# Editing a nanobody against a head-to-tail stopper

The target is a head-to-tail stopper protein from an unclassified Rhizobacter, or possibly one domain of it.

Target: MLDNIFTRKLAVLYARVGRDAQFTPAGGDAQPVRVLLDEPGSTGLDGMQARAEPTIRMQSADAPNGVHRGDRFTVAGKTWAAREAGVPVLDGTELQVELKAVQT

Starting nanobody: QVQLVESGGGLVQPGGSLRLSCAASRSIFGNYQTGWYRQAPGKERESVASHTPSGSLLYADSVKGRFTISRDNAKNTVYLQMNSLKPEDTAVYYCTTYDYSRGERSWGQGTQVTVSS

In silico complex, binder last:
């Protein structure tokens, strides 16, 4: 009962600022998920356009088996792969996933 | 295996409403994703609405603001309230669940929704 207050606040954050995405574990079915997308910051002072890749956070309950390297996410009109396994954050209530562009 | 049975489909005029129900053979509200997909003639099956284990609700852009997914845990039933129906909503609607513990997706047999004058 008391843990529901924190869970409700987290769900409200995802509802207000999250994005719809598809999560496709390797060898598995695509699953609708809601993610917080952290797009790369601005380029450095040297004027080079860094091709920094995005990160996402998602609620751990929506990936109970975790996220593994190579698992796919489709978000913001583009498909990405998890660079590494998802990292538990916020006391394990969320997974943070670094993304990389899908190679052909 | 979870058995899923849809009901509530039918013929309705544009602008009308329908409520679809999906009864599950056992509890589907723990470690499950539940949702509705639809398939129109000549098109691929597409996600319409989903209810994730964390409580997130996701909707296809084409139905946002018109459709609402909900559930009744005591009845093991998922609902899709469809308002302001349009001819392009005509499709067979499928209830689905994904069981994360078993890695299994289950599908209902579908219910026809036809929106026509």
């Amino acid at each position: 009962m008391l843990d529901n207050i924190f869970t409700r606040k987290l769900a409200v954050l995802y509802a207000r600022v999250g994005r719809d995405a598809q999560f496709t574990p390797a060898g598995g079915d695509a699953q609708p998920v809601r993610v917080l997308l952290d797009e790369p910051g601005s380029t450095g002072l040297d004027g080079m356009q860094a091709r920094a890749e995005p990160t996402i956070r998602m609620q751990s309950a929506d990936a109970p088996n975790g996220v593994h390297r190579g698992d796919r996410f489709t978000v913001a009109g583009k498909t990405w792969a998890a660079r590494e396994a998802g990292v538990p954050v916020l006391d394990g209530t969320e997974l943070q996933v670094e993304l990389k562009a899908v190679q052909t | 295996q979870v058995q899923l049975v849809e009901s509530g489909g039918g013929l309705v005029q544009p602008g009308g409403s329908l409520r679809l129900s999906c009864a599950a053979s056992r509890s589907i509200f723990g470690n499950y994703q539940t949702g509705w997909y639809r398939q129109a003639p000549g098109k691929e099956r597409e996600s319409v609405a989903s209810h994730t284990p964390s409580g997130s609700l996701l909707y296809a852009d084409s139905v946002k603001g018109r459709f609402t997914i909900s559930r009744d845990n005591a009845k093991n039933t998922v609902y899709l309230q469809m308002n302001s129906l349009k001819p392009e909503d005509t499709a067979v609607y499928y209830c689905t669940t994904y069981d994360y513990s078993r890695g299994e997706r289950s599908w209902g047999q579908g219910t026809q929704v036809t929106v026509s004058s």

Numbering runs sequentially along each chain. All structures and binding effects here are computed, not measured.

In the starting design, CDR2 residues Thr52 and Ser54 hydrogen bond to target Asp62, and Ser54 also reaches target Gln59. Binder Leu58 rests against target Asp20, Pro32 and Val33, while Tyr98 and Tyr100 of CDR3 meet target Gln31. Binder Lys64 and Arg105 form salt bridges with target Asp20 and Asp29, respectively.

Each trial edits the baseline, the best binder so far.

## Tyr100Gly

The Tyr100Gly substitution enhances predicted affinity. The CDR3 tyrosine hydrogen bonds to target Gln31 and touches Pro64. Glycine gives this up, but its backbone and that of binder Ser101 now bond to target Asn65, and binder Gln33 bonds to the backbone of target Pro32. Removing the ring probably lets the loop settle closer. The edit enters the baseline.

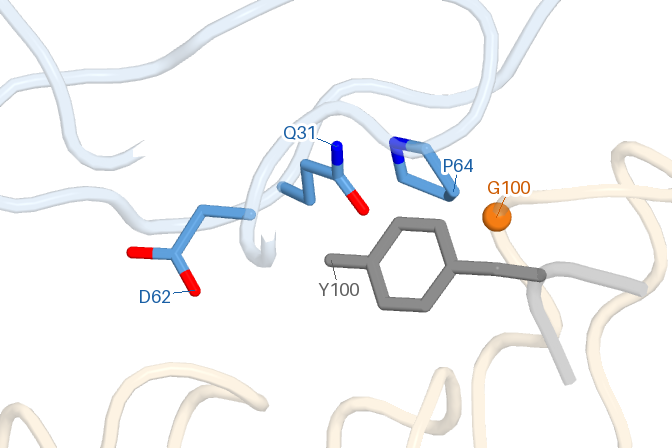
Tyr100Gly near target Gln31, Asp62 and Pro64, with the old side chain gray, the new one orange and target residues blue. These views use one predicted model apiece and draw its polar contacts as dashes; only those that persist from model to model count as bonds in the text.

## Ser101Ile

Ser101Ile, compared with the baseline, produces equivalent predicted binding. This CDR3 position keeps its backbone bond to target Asn65 and adds nonpolar contact with Pro64, to no clear benefit. Serine stays.

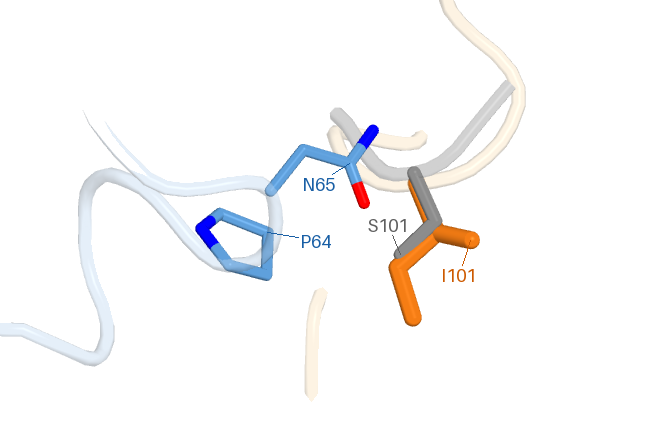
Ser101Ile near target Pro64 and Asn65.

## Gly100Val

Modeling suggests that, upon Gly100Val, the binder retains its affinity. Valine trades the backbone bond to target Asn65 for contact with Pro64. Binder Tyr98 gains a bond to the backbone of target Asp29, while binder Pro53 leaves target Ala61. These exchanges appear to cancel, and glycine stays.

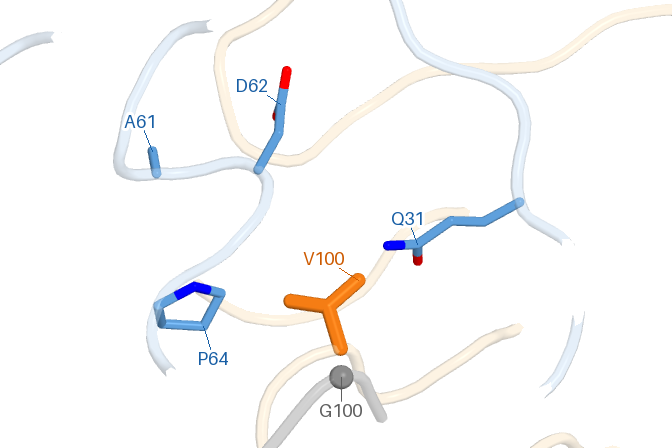
Gly100Val near target Gln31, Ala61, Asp62 and Pro64.

## Ser56Gly/Leu58Met/Gly100Glu

Ser56Gly/Leu58Met/Gly100Glu greatly reduces predicted affinity. No reliable complex emerges, so the new contacts are unknown. In the baseline, CDR2's Ser56 grazes target Arg34, Gln59 and Asp62, Leu58 covers the Pro32 patch, and Gly100 bonds to target Asn65. No single edit can be blamed, and none is kept.

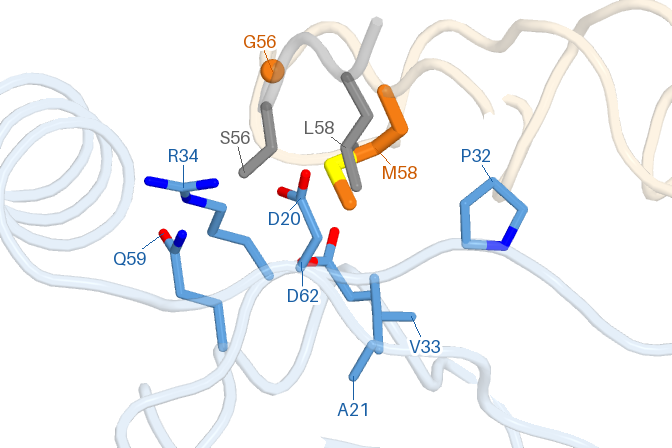
Leu58Met and Ser56Gly near target Asp20, Pro32, Val33, Arg34, Gln59 and Asp62.

## Ser56Pro/Tyr59Ile/Ser101Thr

Ser56Pro/Tyr59Ile/Ser101Thr produces much looser predicted binding, with no dependable docking. Ser56 and Tyr59 make only glancing contacts in the baseline, the latter with target Asp20, while Ser101 bonds to target Asn65. Proline might distort CDR2, but this trial cannot isolate that. The baseline stands.

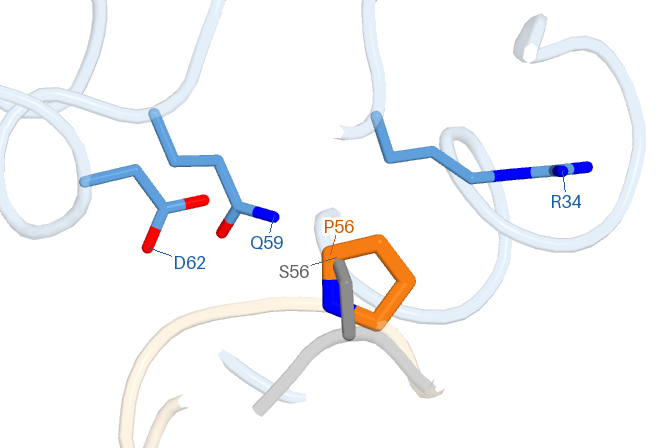
Ser56Pro, overlaid on the baseline pose, near target Arg34, Gln59 and Asp62.

## Thr52Lys/Pro53Asn/Tyr59Ala

Upon Thr52Lys/Pro53Asn/Tyr59Ala, the modeled binder loses much of its affinity, and its placement becomes uncertain. The edits remove the threonine that bonds to target Asp62, the proline lying against target Ala61 and Asp62, and the tyrosine near target Asp20. Together they may spoil the fit of CDR2, and they are dropped.

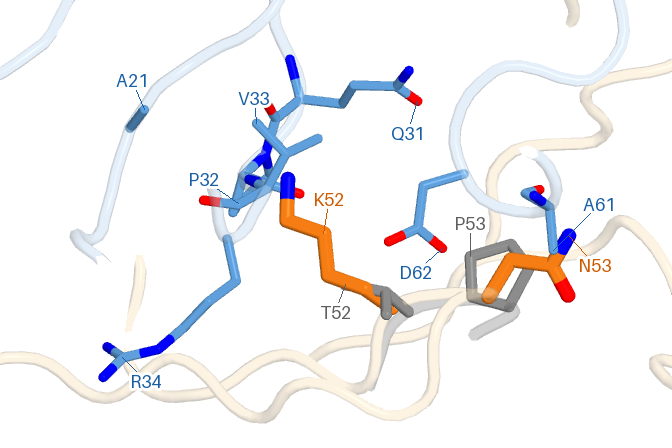
Thr52Lys and Pro53Asn, overlaid on the baseline pose, near target Pro32, Ala61 and Asp62.

## Ser56Ile

The Ser56Ile substitution sharply reduces predicted affinity. Where serine only skims the surface, isoleucine presses against target Tyr14 and Arg34. Binder Leu58 shifts from target Asp20 toward Arg34, and binder Thr52 loses its bond to target Asp62. The new contacts seem to pull CDR2 out of position, so serine stays.

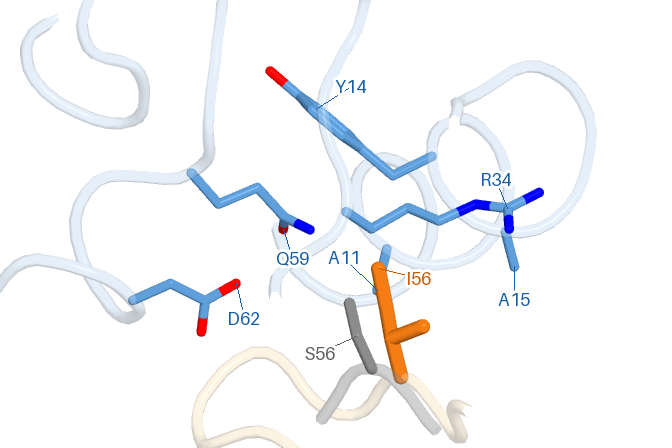
Ser56Ile near target Tyr14, Arg34, Gln59 and Asp62.

## Gly100Phe

Gly100Phe produces looser predicted binding than the baseline. The ring touches target Gln31 and Pro64, much as tyrosine does. Position 100 keeps its backbone bond to target Asn65, but binder Ser101 loses its own. Since valine is tolerated and both aromatics fall behind glycine, ring bulk is the likely problem. Glycine stays.

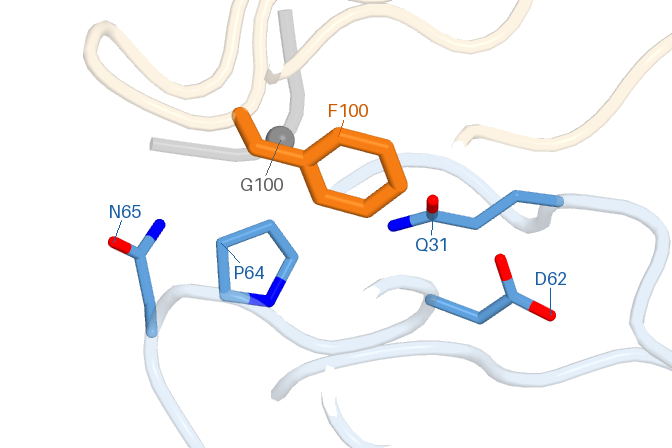
Gly100Phe near target Gln31, Asp62, Pro64 and Asn65.

## Arg105Phe

Modeling suggests that, upon Arg105Phe, the binder loses a great deal of affinity. The CDR3 arginine pairs with target Asp29 and bonds to the backbone of Ala30. Phenylalanine can only lean on Asp29, and a new bond from binder Tyr98 to target Gln31 does not compensate. This acidic loop apparently suits a charged hydrogen bond donor, and arginine stays.

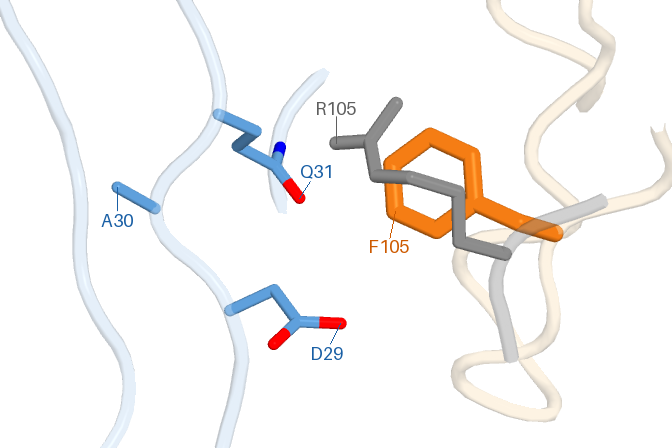
Arg105Phe near target Asp29, Ala30 and Gln31.

## Gln33Met/Tyr98Lys/Gly100Ile

Gln33Met/Tyr98Lys/Gly100Ile is neutral with respect to predicted affinity. In CDR1, Met33 replaces a hydrogen bond to target Pro32 with nonpolar contact. Lys98 only brushes target Asp29 and Gln31, and binder Arg105 loses its salt bridge. However, Ile100, though no longer bonded to target Asn65, meets Gln31, Asp62 and Pro64, and binder Ser101 also reaches Pro64. The added packing may offset the lost polar contacts. The baseline stands.

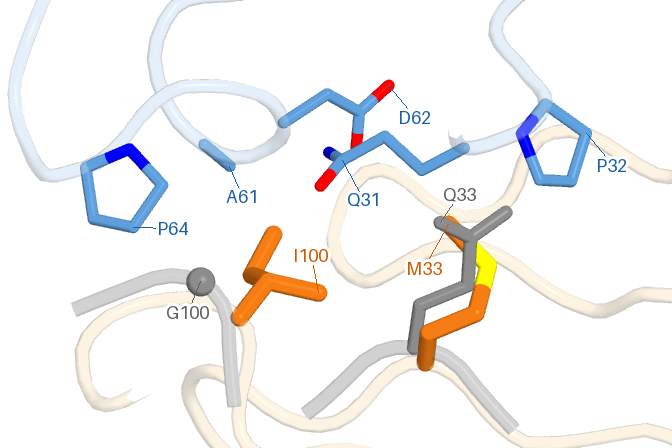
Gly100Ile and Gln33Met near target Gln31, Pro32, Asp62 and Pro64.

## Leu58Ile/Ser101Ile/Gly103Asn

Leu58Ile/Ser101Ile/Gly103Asn produces tighter predicted binding. Ile58 keeps leucine's partners, and Ile101 adds target Pro64 while still bonding to Asn65. In CDR3, Asn103 reaches target Gly28, where glycine has no steady contact, and binder Tyr98 gains a bond to the backbone of target Asp29. Ser101Ile alone is neutral, so the gain probably needs at least one of its companions. All three enter the baseline.

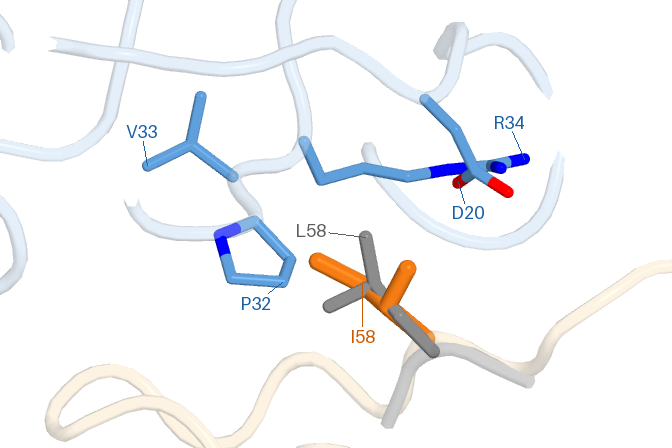
Leu58Ile near target Asp20, Pro32, Val33 and Arg34.

## Gln33Asn

Upon Gln33Asn, the modeled binder gains affinity. Asparagine preserves the bond to the backbone of target Pro32 and adds one to target Gln31. Being one carbon shorter, it plausibly places its amide within reach of both. The edit is carried forward.

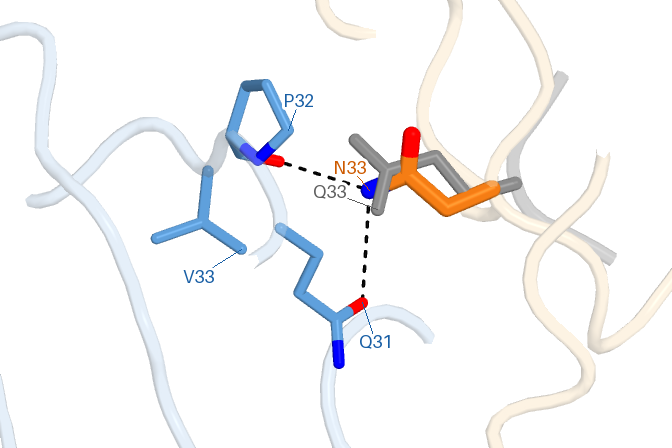
Gln33Asn near target Gln31, Pro32 and Val33.

## Ser54Phe

The Ser54Phe substitution greatly reduces predicted affinity, leaving no trustworthy pose. Serine bonds to target Gln59 and Asp62 at the turn of CDR2. Phenylalanine lacks the hydroxyl and is probably too large for this polar site. Serine stays.

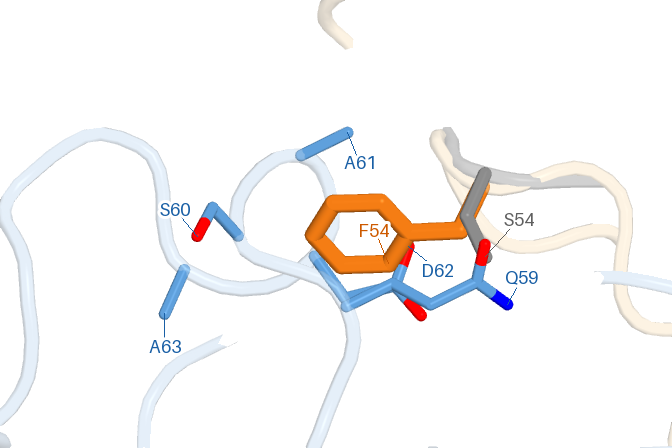
Ser54Phe, overlaid on the baseline pose, near target Gln59, Ser60, Ala61 and Asp62.

## Asn33Ser/Thr52Tyr/Asn103Phe

Asn33Ser/Thr52Tyr/Asn103Phe produces far looser predicted binding, and the complex cannot be placed reliably. The replaced residues engage target Gln31 and Pro32, Asp62, and Gly28, respectively. Both trials that enlarge binder Thr52 fare badly, though neither isolates it. The edits are dropped.

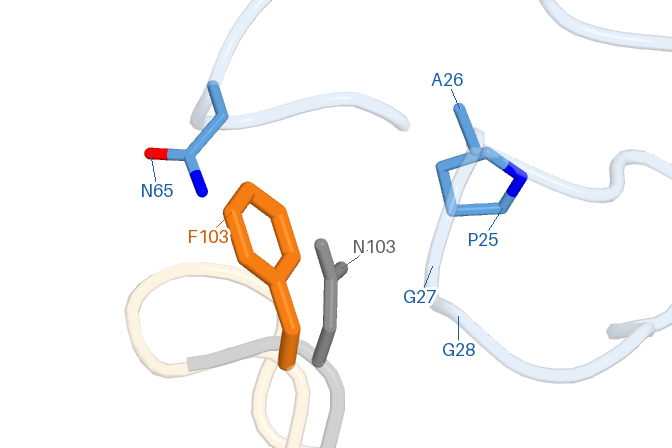
Asn103Phe, overlaid on the baseline pose, near target Pro25, Gly27, Gly28 and Asn65.

## Glu104Arg

Modeling suggests that, upon Glu104Arg, the binder retains its affinity. Neither side chain at this CDR3 position holds a steady target contact, which likely explains why reversing the charge matters little. Binder Asn103 picks up target Pro25 without clear benefit, and glutamate stays.

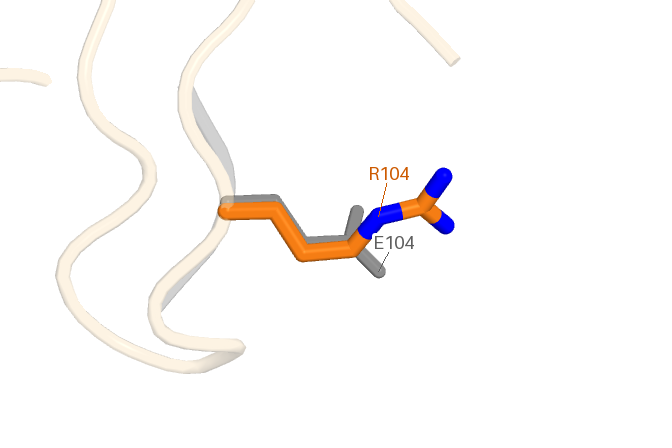
Glu104Arg, with no target residue close enough to draw.

## Tyr59Asp/Tyr98Arg/Arg105His

Tyr59Asp/Tyr98Arg/Arg105His strongly reduces predicted affinity, and no credible pose remains. Tyr98 and Arg105 both grip target Asp29 in the baseline, and mostly uncharged histidine is a poor substitute in a salt bridge. Asp59 might also repel target Asp20. These causes cannot be separated, and the baseline stands.

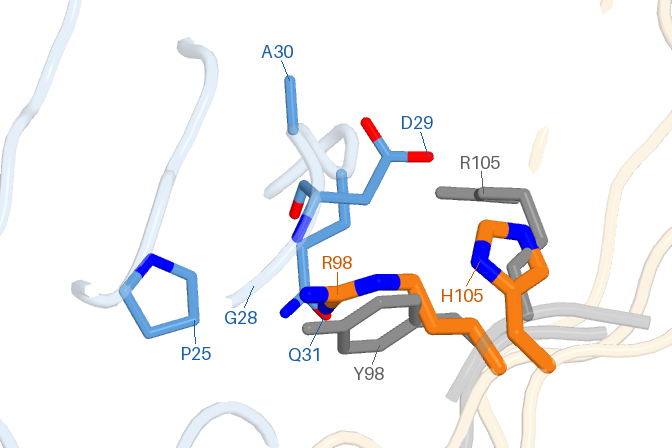
Tyr98Arg and Arg105His, overlaid on the baseline pose, near target Gly28, Asp29, Ala30 and Gln31.

## The resulting design

The best design carries Gln33Asn/Leu58Ile/Tyr100Gly/Ser101Ile/Gly103Asn. Its interface is modeled with confidence, and it is predicted to bind far better than the starting design.

Sequence: QVQLVESGGGLVQPGGSLRLSCAASRSIFGNYNTGWYRQAPGKERESVASHTPSGSLIYADSVKGRFTISRDNAKNTVYLQMNSLKPEDTAVYYCTTYDGIRNERSWGQGTQVTVSS

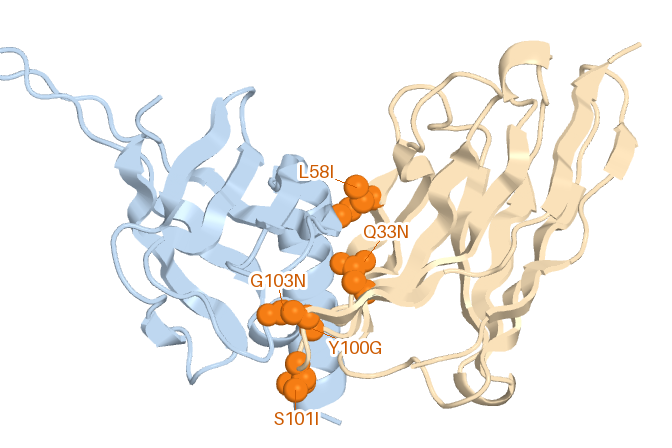
The whole complex, with the target pale blue, the binder pale orange and side chains that differ from the start as orange spheres.

## What this target wants

The predictions favor small hydroxyl side chains at binder positions 52 and 54, facing target Asp62 and Gln59, with serine retained at 56. They favor a branched aliphatic residue at 58 over target Pro32 and Val33, and a short amide at 33 for target Gln31 and Pro32. Binder Lys64 pairs with target Asp20, though its contribution is untested.

In CDR3, they favor Arg105 and Tyr98 against target Asp29, and Gly100 with backbone bonds from positions 100 and 101 to target Asn65. Ile101 and Asn103 are supported only as a set with Ile58.

The edits to avoid are aromatic rings at binder positions 54, 100 and 105, and isoleucine at 56. Added contact does not reliably improve predicted binding here, especially when it displaces existing polar interactions.